Engineer: The target is a PIN domain-containing protein from Companilactobacillus, with this sequence: MKPEKNKYLVLETNVLLESFLTYREVFTEYFKTMKVIERGEALRYETYSRLTDNYMSNIHRFIKVCDSYITKYHFEETVMAESLNKYFVVLIDAINCLDIDSDSIDHLSLEQSKAKIKSSEVEFMNTINFLVK

The starting design is an antibody Fv: VH: EVQLVESGGGLVQPGGSLRLSCAASGFTSDYYFIHWVRQAPGKGLEWVAAIRLYDGNTYYADSVKGRFTISADTSKNTAYLQMNSLRAEDTAVYYCSRSGILPNPEVWGQGTLVTVSS VL: DIQMTQSPSSLSASVGDRVTITCRASQDIFDWLAWYQQKPGKAPKLLIYSADTLESGVPSRFSGSRSGTDFTLTISSLQPEDFATYYCQQSRSSRWTFGQGTKVEIK

A model of the two together, with the target as the first chain:
Amino acid sequence: MKPEKNKYLVLETNVLLESFLTYREVFTEYFKTMKVIERGEALRYETYSRLTDNYMSNIHRFIKVCDSYITKYHFEETVMAESLNKYFVVLIDAINCLDIDSDSIDHLSLEQSKAKIKSSEVEFMNTINFLVK
Amino acid sequence: EVQLVESGGGLVQPGGSLRLSCAASGFTSDYYFIHWVRQAPGKGLEWVAAIRLYDGNTYYADSVKGRFTISADTSKNTAYLQMNSLRAEDTAVYYCSRSGILPNPEVWGQGTLVTVSS
Amino acid sequence: DIQMTQSPSSLSASVGDRVTITCRASQDIFDWLAWYQQKPGKAPKLLIYSADTLESGVPSRFSGSRSGTDFTLTISSLQPEDFATYYCQQSRSSRWTFGQGTKVEIK
């Protein structure tokens, strides 16, 4: 029965979307905390190294969520999977705006990364929008 | 289903050049990476080079940097490894692999043999 | 580069034995670790990705685990077709690195 399979797909796609929105806020903390450290307003244990580790850990967790969903519904070779790969590429690239060795921020790279991330978020949401309704 | 087929291997003299191809028979998008991995006879796996199709960024093992060039033609679904100044220690089976940030599926070719000998 | 230290280099075992192979990463790679099986004259075959997830078609006697930067491949009951060389590989970096390999031989 096609309608039953479509119904479960819609429910689980909405769960994925909720996860995406939650993780988007988590990734925003990377950029916020980076600026707190730059202003000298950070606690002693708030370092660029710890910030980067936490950011990468959360990226990895969301990758596992997406991979589980893509595998379950066999979406590996779809525009949706492609948009998720792009999203994760631009998220990981945002590490490059931060030079751990020199404790500095490349502000041009930072603004470019934020723009690329926002664009990739929109692209992903467009690929799943018809599945959630 | 995506398949990768390597070609261009053969016998070449030290100091010579050879170009390997990695052709994909299926969907390939700019958001994947193509890697070359080699294995010398009786030895382990050694990563050689990678290209990120999204922006064309390239990565090389220190052992081949300056001698090998990885490139891709996305319109032909093909990646290339240009090997110059070949040495005997470059003798190996060369595999290509496609990977994404999402770990599944990872795709490997069957390999092509390069022999560098007088 | 991220170094992958694999041990042992070789081991001898009998059919039915429990086999354990370990890899240690020089820095945190999260779960971005794969295990490969390779038989002579063949391309590497993916067994496990994301540290503990079995590839489709791989027997359940294979399992992977992670504790920090230490990763373990376990074969619960060794079969004749499992005599091969095994490699770990990290993909945290675009510059992949492999362990040196573990040859599993018949005792």

How does it sit on the target?

Analyst: Every structure and binding outcome here is a computational prediction, and none comes from an assay. HC and LC mark the binder's heavy and light chains, each numbered sequentially.

The site is mostly helical. At its centre, in CDR-H3, HC Ile101 nestles against target Ile63, Phe88, Val89 and Ile92, and the loop's backbone hydrogen bonds to target Asn85. CDR-L1 covers target Met56 and His60, while CDR-H1 lies along target Glu82 and Lys86. Salt bridges join HC Arg52 to target Asp93, HC Arg98 to target Glu77, and LC Asp31 to target Lys64. Each design is compared with the parent, the best design so far.

Engineer: What happens with LC phenylalanine 30 to leucine?

Analyst: The phenylalanine rests on target Met56, Ser57 and His60. With leucine, predicted affinity is much lower. No reliable pose emerges, so I can only infer that this patch suits a broad, flat ring better than a branched side chain.

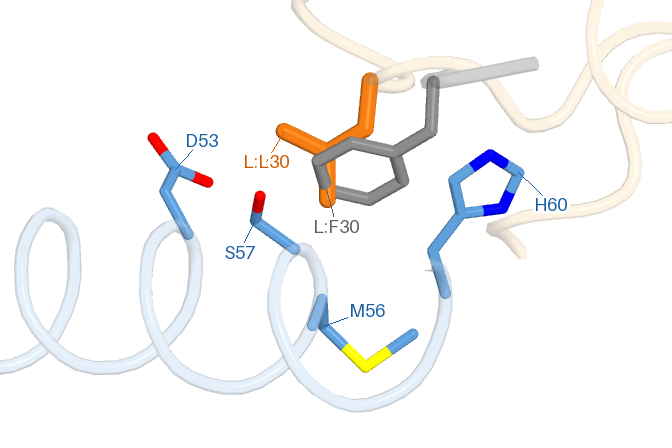
LC phenylalanine 30 to leucine, with the old side chain gray, the new one orange, and target Asp53, Met56, Ser57 and His60 blue. In every panel, a dashed line is a polar contact in that particular model; the description keeps to bonds found in a majority of the models.

Engineer: And HC leucine 102 to lysine?

Analyst: The leucine lies against target Asn85 and Phe88, with a backbone hydrogen bond to that asparagine. This design is a far poorer predicted binder. Its placement is uncertain, but burying a charge beside an aromatic, largely nonpolar surface is probably costly.

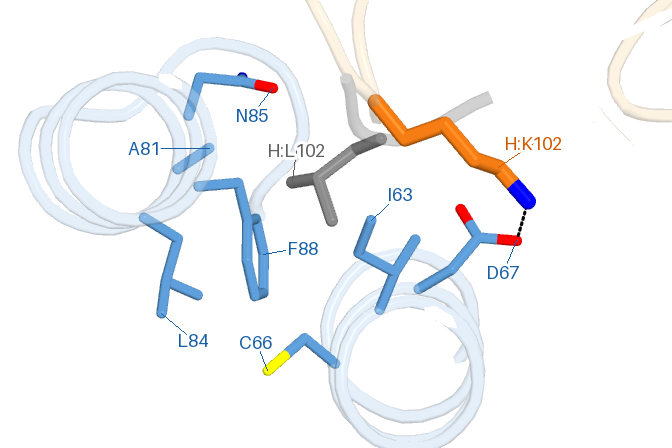
HC leucine 102 to lysine, near target Leu84, Asn85 and Phe88.

Engineer: What about HC glycine 100 to glutamate?

Analyst: The glycine only grazes target Asn85. The substitution is expected to reduce affinity sharply, and it yields no trustworthy binding geometry. There may be no room for a side chain, or the loop may need backbone angles that favor glycine.

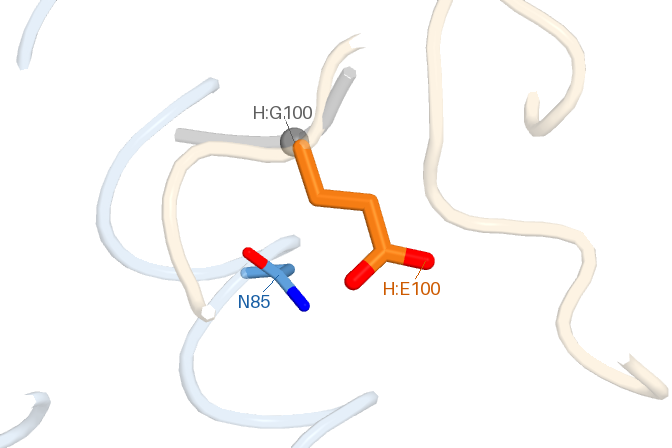
HC glycine 100 to glutamate, beside target Asn85.

Engineer: How does HC serine 29 to isoleucine fare?

Analyst: The serine sits against target Glu82. Predicted affinity is far lower, and the new contacts cannot be assigned with confidence. A bulky hydrocarbon plausibly makes a worse neighbour for that carboxylate than a small polar group.

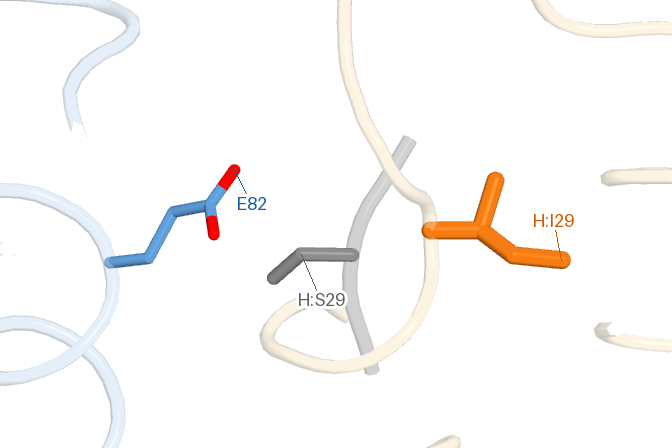
HC serine 29 to isoleucine, beside target Glu82.

Engineer: What does HC arginine 98 to histidine do?

Analyst: The arginine forms the salt bridge with target Glu77. Histidine makes a poorer predicted binder. It holds no lasting target contact, although HC Phe27 now touches target Glu77. Being shorter and mostly neutral, histidine probably cannot replace the charge pair.

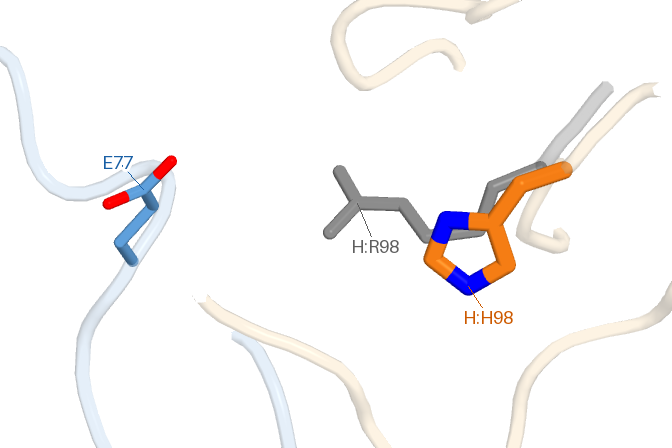
HC arginine 98 to histidine, with target Glu77.

Engineer: And HC leucine 102 to tryptophan?

Analyst: This is again the leucine on target Asn85 and Phe88. Predicted affinity is lower. Tryptophan keeps those contacts and the backbone bond, and also reaches target Cys66, Asp67, Ile70 and Leu84. Hydrogen bonds appear from HC Thr28 to target Glu82 and from the HC Tyr31 backbone to target Asn85, while HC Pro105 leaves target Glu76. The added contacts do not explain the loss; perhaps the large ring strains the loop.

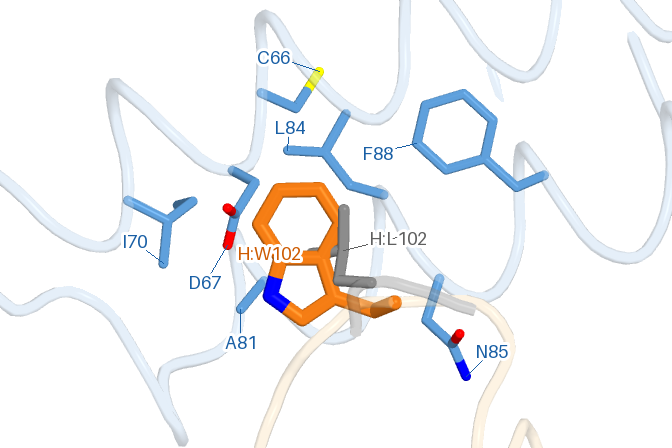
HC leucine 102 to tryptophan, among target Cys66, Asp67, Ile70, Leu84, Asn85 and Phe88.

Engineer: What about LC phenylalanine 30 to tyrosine?

Analyst: The parent's ring covers target Met56, Ser57 and His60. Adding the hydroxyl is expected to reduce affinity. Tyrosine hydrogen bonds to target Asp53 and stays on the methionine, but loses the serine and histidine. The new bond may draw the ring out of place, though keeping a ring appears less costly than switching to leucine.

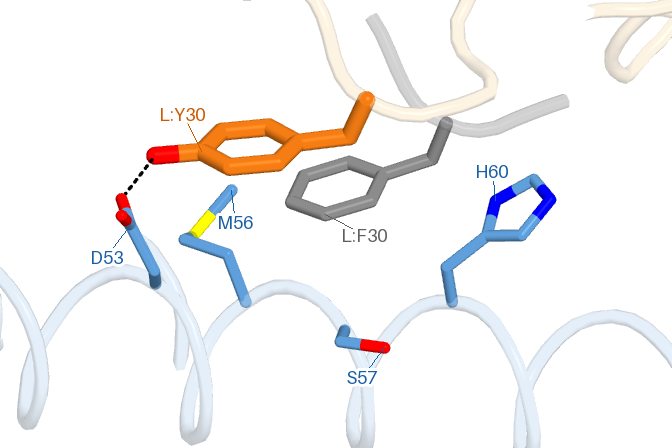
LC phenylalanine 30 to tyrosine, with target Asp53, Met56, Ser57 and His60.

Engineer: How about LC arginine 92 to leucine?

Analyst: This CDR-L3 arginine leans on target Met56. The leucine design is a much poorer predicted binder, without a dependable pose. Leucine ordinarily suits methionine, so that contact leaves the result unexplained.

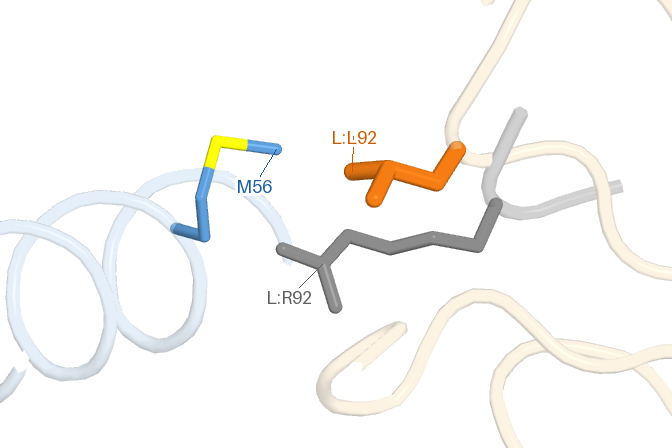
LC arginine 92 to leucine, beside target Met56.

Engineer: What comes of LC glutamate 55 to valine?

Analyst: This CDR-L2 glutamate has no persistent contact with the target. Predicted affinity is essentially unchanged, and the parent stays. Valine makes no lasting contact either, which suggests the position contributes little.

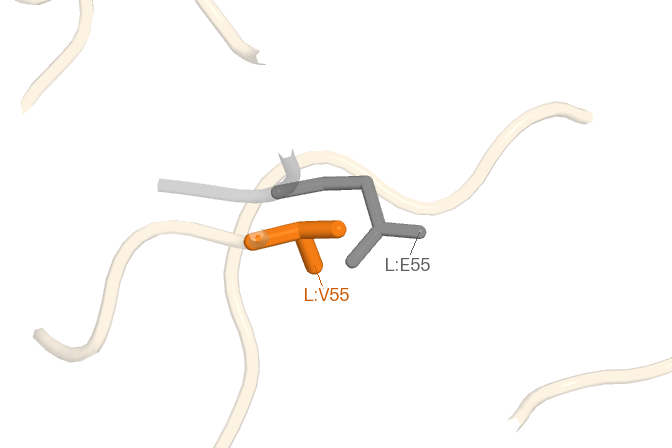
LC glutamate 55 to valine, with no target residue near enough to draw.

Engineer: And HC arginine 98 to asparagine?

Analyst: That is the arginine paired with target Glu77. Asparagine is expected to reduce affinity greatly, and the binder has no well-defined placement. Together with histidine, this suggests the position needs reach and positive charge.

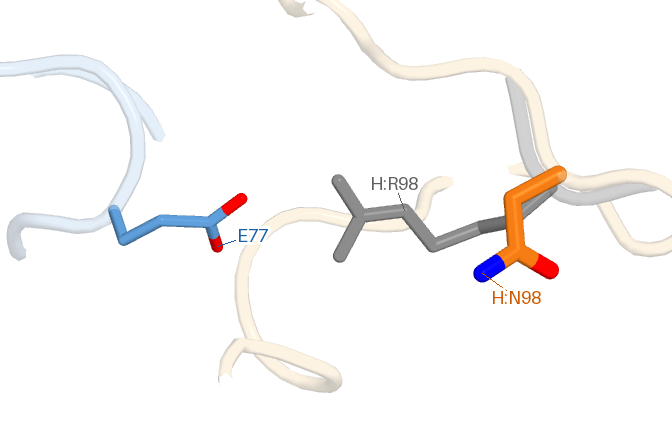
HC arginine 98 to asparagine, overlaid on the parent's pose, with target Glu77.

Engineer: What happens with HC arginine 52 to serine?

Analyst: This CDR-H2 arginine touches target Val89 and forms a salt bridge with target Asp93. Predicted affinity is much lower, with no convincing pose. Serine cannot supply that bridge, and removing the positive charge may also expose repulsion between HC Asp55 and target Asp93, which lie close together.

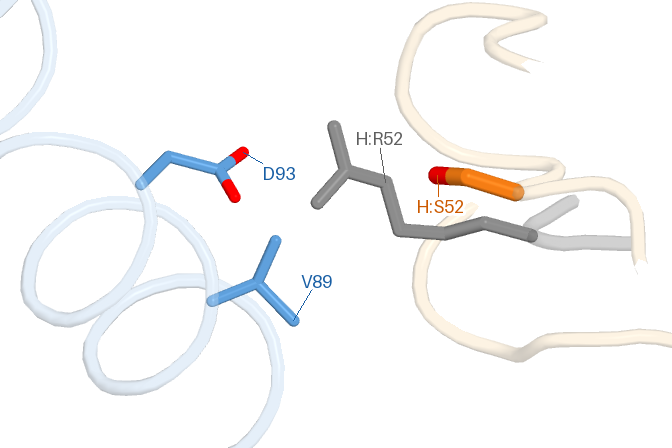
HC arginine 52 to serine, with target Val89 and Asp93.

Engineer: What about HC glutamate 106 to leucine?

Analyst: This CDR-H3 glutamate makes no sustained target contact. The substitution is expected to enhance affinity, and this design becomes the parent. Leucine does not engage the target either, and HC Arg52 loses its touch on target Val89, so the contacts do not explain the gain. Removing a negative charge may help against this acidic site, or leucine may steady the loop.

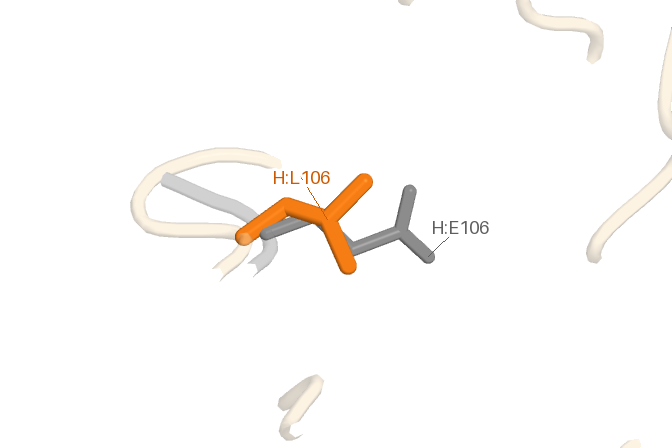
HC glutamate 106 to leucine, with no target residue near enough to draw.

Engineer: How does HC tyrosine 31 to arginine fare?

Analyst: In the new parent, the tyrosine lies across target Asn85, Lys86 and Val89. Arginine gives a poorer predicted binder. It touches target Glu82 and Lys86 and forms a salt bridge with target Glu123, but its charge sits close to that lysine's. Elsewhere, HC Tyr32 meets target Glu82, HC Arg52 regains target Val89, and HC Asn104 loses its hydrogen bond to target Thr71. Repulsion and lost ring packing probably outweigh the new bridge.

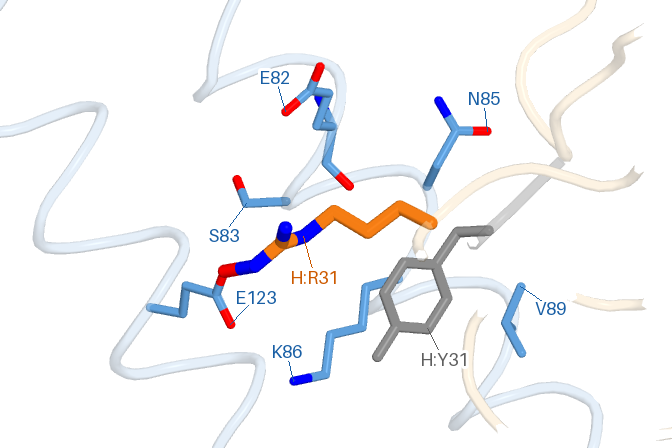
HC tyrosine 31 to arginine, with target Glu82, Asn85, Lys86, Val89 and Glu123.

Engineer: And HC asparagine 104 to arginine?

Analyst: The parent's asparagine hydrogen bonds to target Thr71 and Glu76. Predicted affinity is higher, so the arginine is carried forward alongside HC Leu106. It trades those bonds for a salt bridge with target Glu76, while HC Tyr54 settles on target Val89. A long, positive side chain likely suits this acidic target loop.

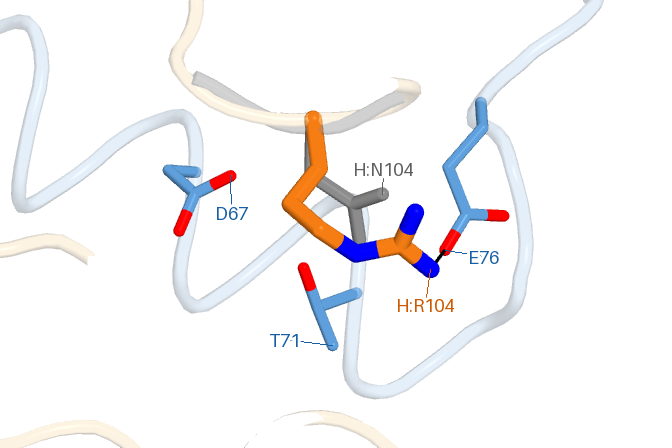
HC asparagine 104 to arginine, with target Asp67, Thr71 and Glu76.

Engineer: What does HC arginine 52 to lysine do?

Analyst: Here the arginine pairs with target Asp93. The lysine design is a comparable predicted binder, and the parent keeps arginine. Lysine preserves the bridge, while HC Tyr31 picks up target Glu82 and HC Tyr54 picks up target Val90. Set beside serine, this suggests that positive charge matters more than the group carrying it.

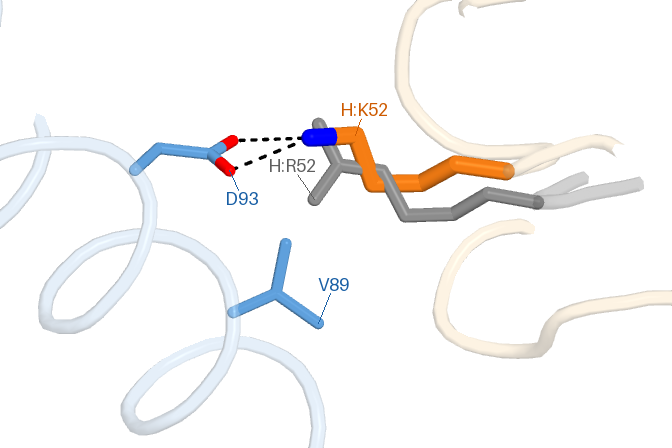
HC arginine 52 to lysine, with target Val89 and Asp93.

Engineer: What about HC proline 103 to asparagine?

Analyst: The proline rests against target Asp67. Predicted affinity is far lower. Asparagine keeps that contact and adds a backbone hydrogen bond to the same residue. However, HC Arg104 and HC Pro105 both lose target Glu76, and LC Tyr49 loses its hydrogen bond to target Asp67. Proline's rigidity probably holds the loop so that its neighbours can reach their partners.

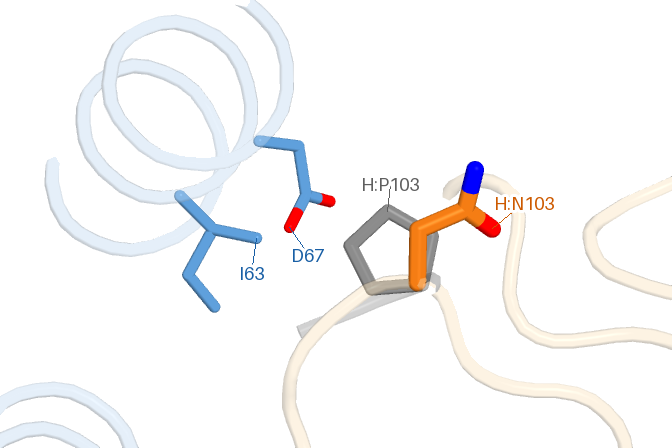
HC proline 103 to asparagine, with target Ile63 and Asp67.

Engineer: Which design comes out best overall?

Analyst: The one carrying HC glutamate 106 to leucine and HC asparagine 104 to arginine: VH: EVQLVESGGGLVQPGGSLRLSCAASGFTSDYYFIHWVRQAPGKGLEWVAAIRLYDGNTYYADSVKGRFTISADTSKNTAYLQMNSLRAEDTAVYYCSRSGILPRPLVWGQGTLVTVSS VL: DIQMTQSPSSLSASVGDRVTITCRASQDIFDWLAWYQQKPGKAPKLLIYSADTLESGVPSRFSGSRSGTDFTLTISSLQPEDFATYYCQQSRSSRWTFGQGTKVEIK

It is a far better predicted binder than the starting design, with moderate confidence in its modelled interface.

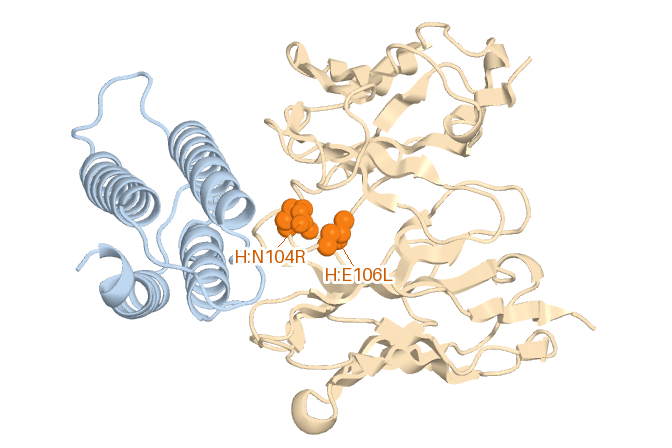
The whole final complex, with the target pale blue, the binder pale orange, and side chains that differ from the start as orange spheres.

Engineer: So what does this target want from a binder?

Analyst: The predictions favor a hydrophobic centre, with HC Ile101 and HC Leu102 against target Phe88 and their backbone bonded to target Asn85. HC Gly100 and HC Pro103 probably preserve that loop's shape. Around it, they favor positive side chains facing target acids: HC Arg98 at Glu77, HC Arg104 at Glu76, and arginine or lysine at HC 52 for Asp93. On the flanks, they favor rings, with LC Phe30 and LC Trp32 at target His60 and HC Tyr31 along target Lys86. They also prefer small, polar serine at HC 29, arginine over leucine at LC 92, and leucine over glutamate at HC 106.

They argue against charge or extra bulk at HC 102, short neutral replacements for the bridging arginines, a hydroxyl on LC Phe30, and positive charge beside target Lys86. An added hydrogen bond or salt bridge is not expected to help automatically, especially when it displaces contacts that already fit.